# Minibinder design review: antibiotic biosynthesis monooxygenase

The target was an antibiotic biosynthesis monooxygenase from Actinomycetes.

Target sequence: MSEVRLTGQLICTDAHELAVVEEHLPDHIARTRAELGCLAFSVDQTREPLIWQVSERFADPAAFATHQERVASNERGQATAGIERRYSVDGMPATDS

Starting binder: MRLDLVYRDGRLTVRATGVPPAELRALRPDRPPGLLETFLARLLVPAARMGPFGFTREVLRRARDAVMEAVRRAYR

Co-folded model of the target and the binder:
């Protein structure tokens, strides 16, 4: 299976981090879902307001890595870069095939 | 392969399970950076800053070290 799946949590520590997530998230979701290899992408606030549930599916490891590079170079993606993340990723090989 | 990871306070902890033996044999510290290192480097960007050609050698090395450690622990 070449699909890459990421699930986990984005965990804000205070109202400032939460505000940053809320400000950037709608555009981030829309742009990510428009990416060619994105099969599914969601970031939903949980019952604990500071905690967000993240779920992502990408067609292959290259699509997943390309997405990560775009986020890293984007000012909007960089705004959340310091926020705590707890992720599980399935389907990424340890070495390129 | 499944990776479980926690990024907090500029530090990345990685744990791997389900590593195929062929991937373990292919994993070397001197290999060129790959797709997995690219993913992990994104989590480290605030600590490493990007260079003029994308991720710096330092952040890619840190990502590689985390993968190597996680994979080796899976086989202890």
């Amino acid at each position: 299976m070449s699909e890459v799946r990421l699930t986990g949590q984005l965990i804000c520590t205070d109202a400032h981090e939460l505000a940053v997530v809320e400000e950037h998230l709608p555009d981030h979701i829309a742009r990510t879902r428009a990416e060619l290899g994105c099969l599914a992408f969601s970031v939903d606030q949980t019952r604990e307001p500071l905690i967000w549930q993240v779920s992502e599916r990408f067609a292959d490891p290259a699509a997943f890595a390309t997405h990560q590079e775009r986020v890293a170079s984007n000012e909007r993606g960089q705004a959340t870069a310091g926020i705590e993340r707890r992720y599980s990723v399935d389907g990424m090989p340890a070495t390129d095939s | 392969m499944r990776l479980d990871l926690v990024y907090r306070d500029g530090r990345l902890t990685v744990r791997a399970t389900g590593v195929p033996p062929a991937e373990l044999r292919a994993l070397r510290p001197d290999r060129p950076p790959g797709l997995l290192e690219t993913f992990l480097a994104r989590l480290l960007v605030p600590a490493a800053r990007m260079g003029p050609f994308g991720f710096t050698r330092e952040v890619l090395r840190r990502a590689r070290d985390a993968v190597m450690e996680a994979v080796r622990r899976a086989y202890r």

Nothing here was measured in a laboratory; all structures and binding effects were predicted by computation.

## The target's tail and the helix around Q68

The first variant combined E23->S, L27->V, R31->T and L36->I, and was computed to be highly unfavorable. All four binder residues had touched the target's C-terminal stretch. E23 and R31 hydrogen-bonded to the backbone of target A94, while L27 lay against target T95 and L36 against target M92. Shorter side chains may have failed to reach, but the variant could not be placed reliably, so the starting design remained the baseline.

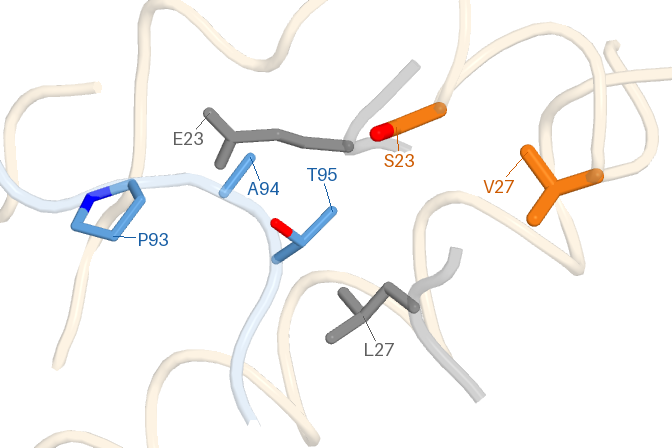
E23->S and L27->V near target P93, A94 and T95, with old side chains in gray, new ones in orange and target residues in blue. Only one of the repeated predictions is pictured each time, with dashes for its possible hydrogen bonds; the text follows the consensus of the predictions, so the two can differ.

R57->K, in the binder's second helix, was expected to help. The arginine had no consistent partner, whereas the lysine lay against target A65, Q68 and E69 and formed a salt bridge with E69. The whole binder also shifted: its M1 gained a backbone hydrogen bond to target M92, and its L3 and L5 met target M92 and V89, while contacts with target P93 were lost. The benefit may have come from this repositioning more than from any one contact. This variant became the baseline.

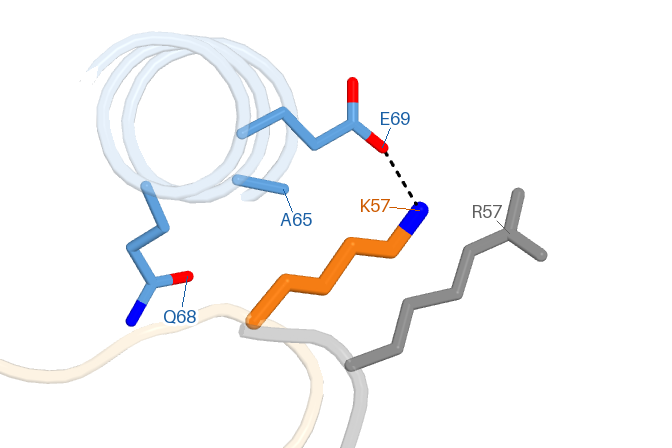
R57->K beside target A65, Q68 and E69, with the old binder laid onto the new pose.

## Positions away from the interface

L40->E was computed to be neutral. Neither side chain kept contact with the target from this position in the binder's third strand, which probably explains why a charge was tolerated. Contacts around binder P52 and F55 rearranged, but the change was not kept.

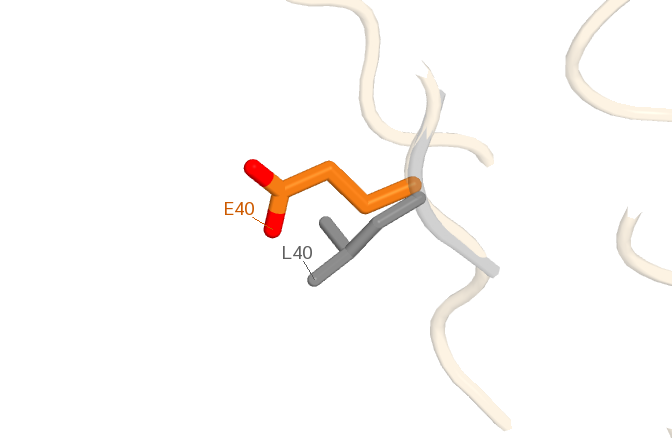
L40->E, with no target residue near enough to be drawn.

At the binder's C-terminus, R76->Q was expected to make little difference. Neither arginine nor glutamine engaged the target, so the positive charge appeared dispensable. The baseline stayed as it was.

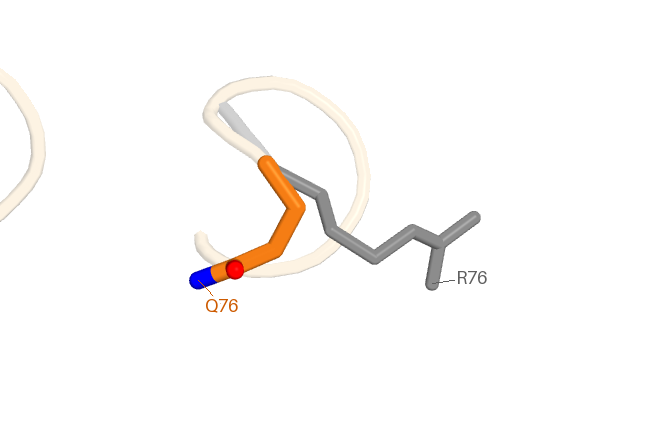
R76->Q, with no target residue within drawing range.

## The paired strand and the loop around binder F53

Together, M1->D, L3->W, Y7->D and R64->S were expected to hurt greatly. Binder M1, L3 and Y7 had paired their backbones with a target strand while touching target A94, M92 and G82, respectively. Binder R64 had formed a salt bridge with target D96. Aspartate is a poor strand former and serine cannot make that bridge, but without a dependable model of the complex these remained possible causes only. The set was dropped.

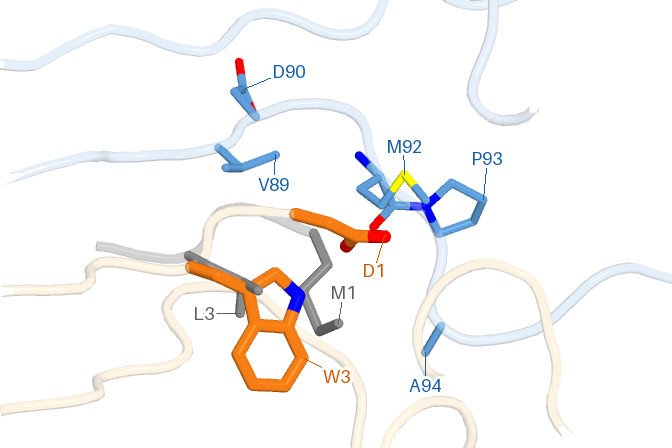
M1->D and L3->W near target V89, D90, M92, P93 and A94.

The variant with L3->S, V6->S, A48->Y and F53->Y was computed to be very unfavorable and was not retained. In the baseline, binder L3 and V6 rested on target M92 and R86, and the backbone of binder A48 bonded to target Q78. Binder F53 sat among target L10, V21, H24, L25, H28 and T80. A hydroxyl might suit that largely nonpolar pocket poorly, and the serines removed hydrophobic surface. No trustworthy pose emerged to separate these effects.

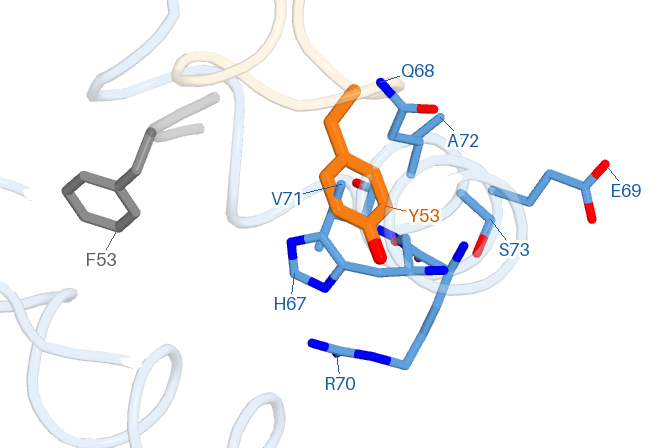
F53->Y with target residues H67 through S73, the variant laid onto the earlier design's pose.

Pairing R8->E with A48->L was expected to hurt severely. Binder R8 had formed a salt bridge with target E84, so glutamate plausibly turned attraction into repulsion. Leucine may also have crowded the loop where binder A48 bonded to target Q78. The binder's placement became uncertain, and neither change was kept.

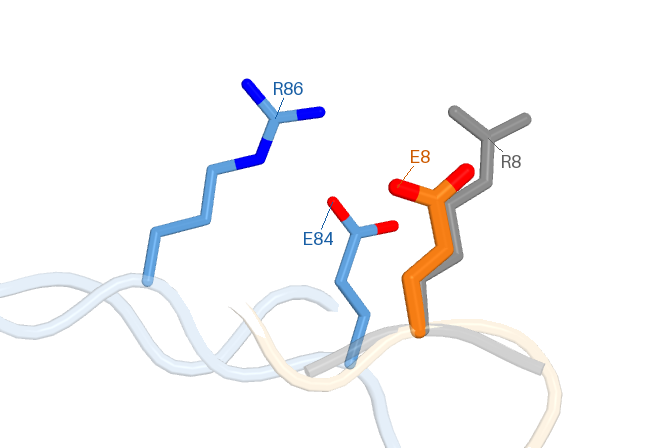
R8->E near target E84 and R86.

L5->Q, G54->W, L60->W and R64->L were computed to be unfavorable as a group. Binder W54 reached a broad patch including target H28, F41, H67 and Y87, but lost glycine's backbone bond to target R85. Binder Q5 kept its strand pairing without touching target V89, and binder W60 exchanged target M92 for Q68 and V89. Leucine at binder position 64 gave up the bonds to target P93 and D96. The added aromatic contact apparently did not repay these losses, and the baseline held.

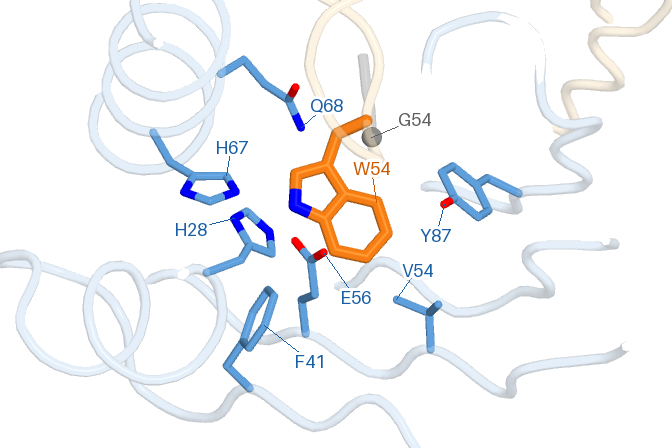
G54->W among target H28, F41, V54, E56, H67, Q68 and Y87.

A variant carrying M1->Y, L5->W, G54->W and F55->Y was expected to hurt badly. Binder M1 and L5 had lain against target A94 and V89, while binder G54 and F55 had engaged target R85 and Y87. Every replacement was larger, so crowding was a reasonable guess, though no reliable pose was available to check it. The variant was set aside.

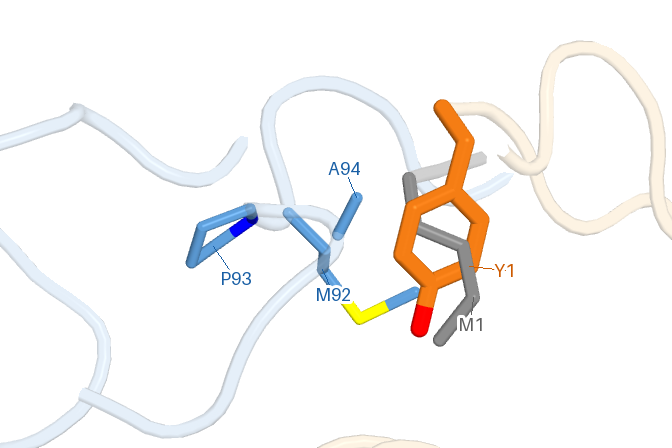
M1->Y near target M92, P93 and A94.

The combination of A47->S, G51->Y, G54->A and K57->G was computed to be unfavorable and was discarded. Both original binder glycines had bonded through their backbones to target R85. Afterwards, binder Y51 lay against target A72 and S73, and binder A54 had no lasting contact. Binder S47 left target A81 and only grazed Q78, while binder G57 lost the target helix. The loop may need glycine's flexibility to turn around target R85, although neither glycine was tested alone.

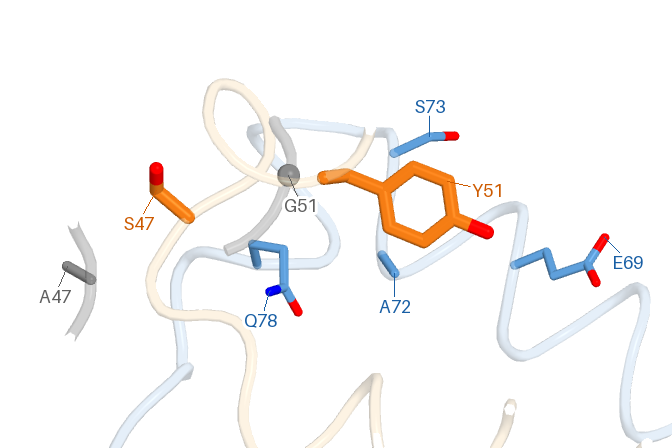
G51->Y and A47->S near target E69, A72, S73 and Q78, with the old binder laid onto the new pose.

## The binder's second helix, adjoining loop and first strand

On its own, K57->P was computed to be roughly neutral. Proline still touched target Q68 and E69 but could not form the salt bridge, and binder R2 gained contact with target D90. This suggested that the bridge to target E69 was not essential. Lysine stayed in the baseline.

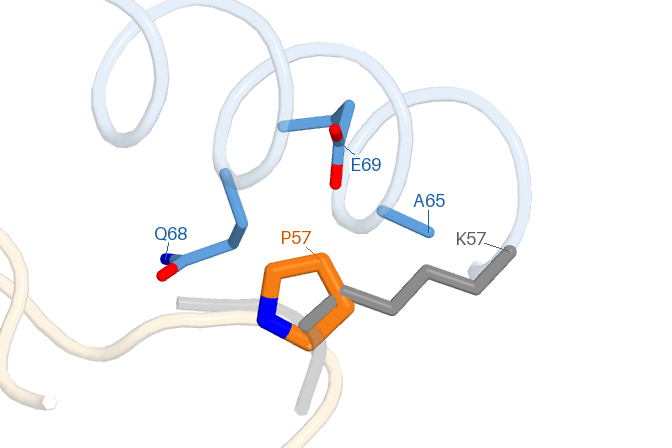
K57->P beside target A65, Q68 and E69.

L5->I was expected neither to help nor to hurt. Isoleucine, which suits strands well, preserved the backbone pairing with target Y87 but lost leucine's contact with target V89. That side-chain contact seemed to matter little, and the change was not adopted.

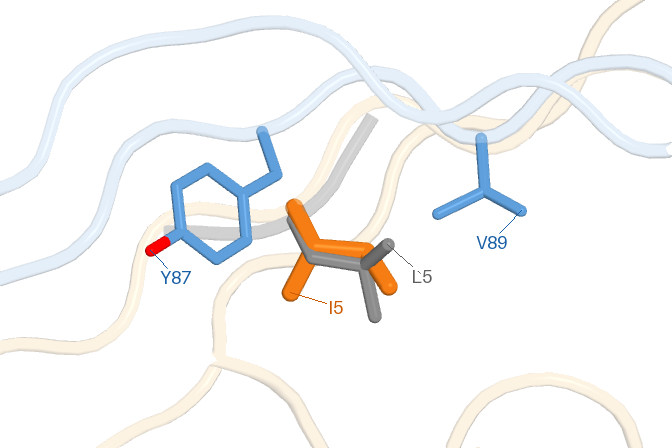
L5->I beside target Y87 and V89.

Made together, L40->E, R49->H, T56->S and V71->A were computed to be favorable, and all entered the baseline. Binder positions 40, 49 and 71 had no persistent target contact before or after. Binder T56 had rested on target A72, whereas serine only brushed target Q68. Elsewhere, binder R2 traded a hydrogen bond to target S88 for contact with D90, and binder L5 left target V89. These contacts did not explain the gain.

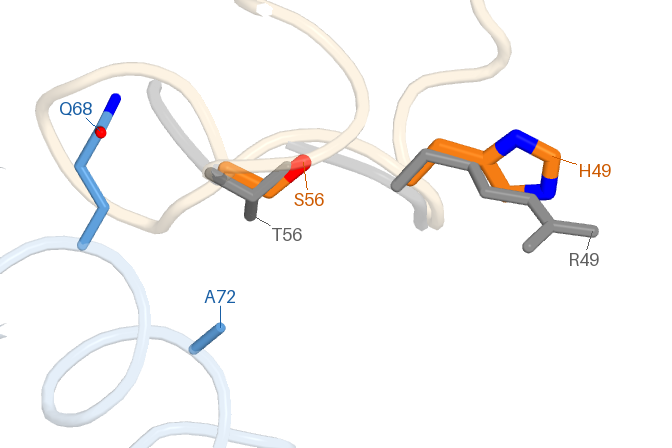
T56->S and R49->H with target Q68 and A72.

L60->I with R72->T was expected to hurt. Binder L60 had nestled against target F64 and M92, but isoleucine only skimmed target Q68 and M92. Threonine lost binder R72's faint contact with target T95. Both replacements branch close to the backbone, which helices tend to disfavor, so either poorer packing or a less stable helix could have been responsible. The baseline was unchanged.

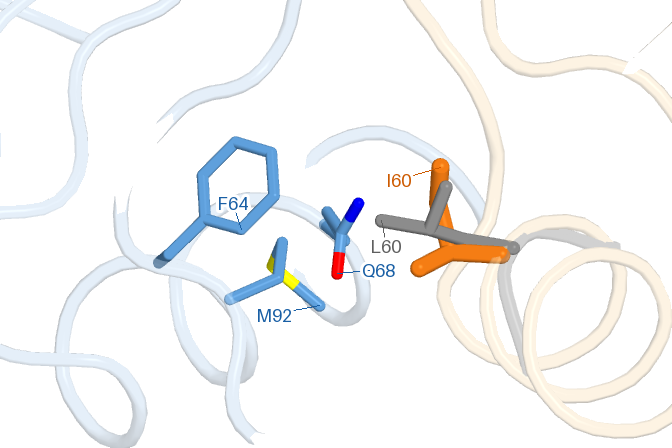
L60->I near target F64, Q68 and M92.

The set R2->K, D4->E, L5->F and F55->Y was computed to be strongly unfavorable and was left behind. Binder E4 still touched target S88 but lacked aspartate's hydrogen bond, and binder M1 and L60 lost their packing against target M92. However, binder K2 and Y55 kept their predecessors' contacts, and binder F5 gained one with target V89. The contacts accounted only partly for so large an effect.

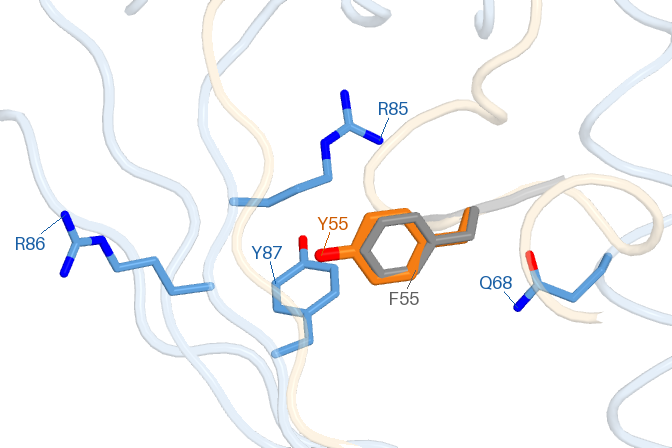
F55->Y near target Q68, R85, R86 and Y87.

F55->I and R61->D were jointly expected to help, and both were carried forward. Binder I55 kept the backbone bond to target Q68 and the contact with Y87, but no longer touched target R85. Binder R61 had only grazed target D96, and aspartate now placed a like charge near it. Binder K57 also lost contact with target E69. Nothing in these contacts accounted for the improvement, and neither change could be credited alone.

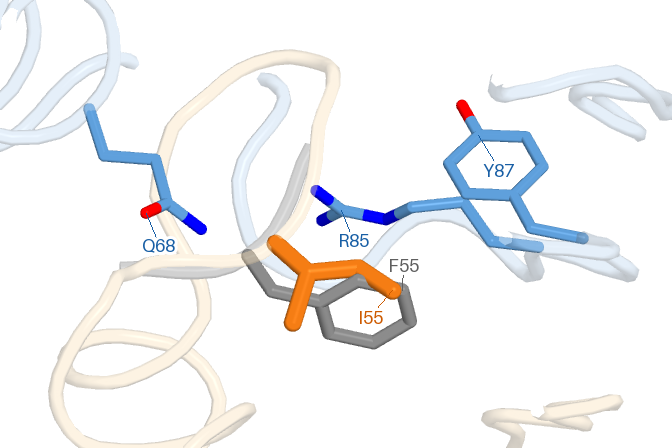
F55->I near target Q68, R85 and Y87.

Combining D4->E with K57->R was computed to be unfavorable, so neither was kept. Binder R57 gained a salt bridge with target E69, and binder R2 gained one with target D90, but binder E4 lost the hydrogen bond to target S88. Both variants containing E4 lost that bond and fared worse, suggesting that the shorter aspartate fitted better. Arginine may also have contributed, since it had earlier been less favorable than lysine at position 57.

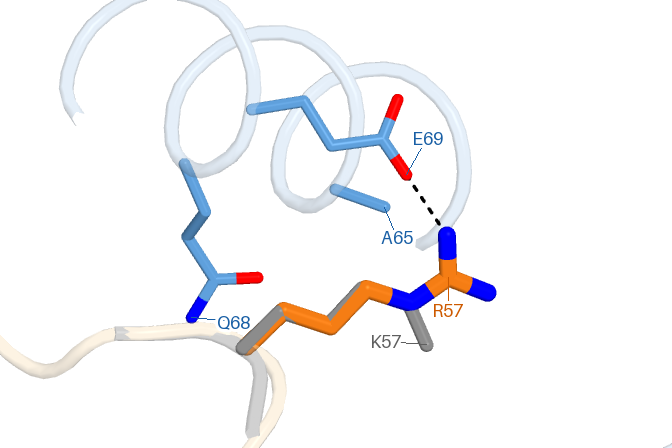
K57->R beside target A65, Q68 and E69.

## The interface as a whole

The best design carried L40->E, R49->H, F55->I, T56->S, R57->K, R61->D and V71->A. It was computed to be far more favorable than the starting binder, and its interface was modelled with confidence.

Best design: MRLDLVYRDGRLTVRATGVPPAELRALRPDRPPGLLETFEARLLVPAAHMGPFGISKEVLDRARDAVMEAARRAYR

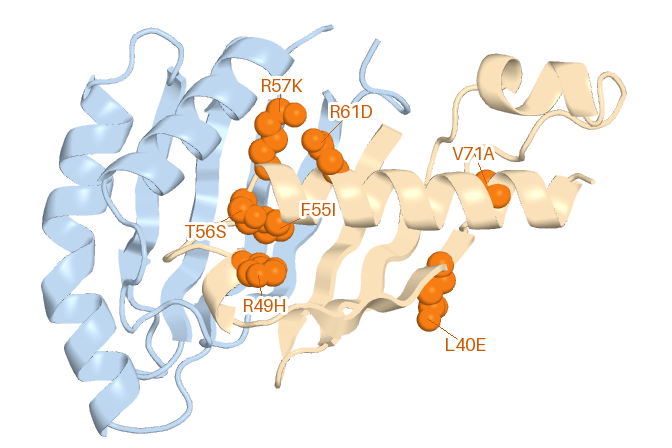
The whole final complex, with the target in pale blue, the binder in pale orange and side chains that differ from the start as orange spheres.

The predictions favored a binder strand whose M1, L3, L5 and Y7 paired through their backbones with the target strand from R85 to M92. Along it, they favored leucine or isoleucine at binder position 5, a short hydrogen-bonding aspartate at 4 facing target S88, and arginine at 8 beside target E84.

In the binder loop, the favored arrangement put the nonpolar ring of F53 in the pocket around target L10, V21 and L25, glycines at 51 and 54 beside target R85, and a hydrophobic residue at 55 against target Y87. On the second helix, it placed leucine at 60 against target F64 and M92, and arginine at 64 opposite target D96. Binder position 57 accepted lysine or proline and did not appear to need a salt bridge.

The predictions argued against adding acids or bulky aromatics to the paired strand, enlarging binder A48 or the loop glycines, placing tyrosine at 53 or 55, and disturbing binder L60 or R64. Each of these cautions came from changes made in groups, so the evidence was firmer for those combinations than for any single residue.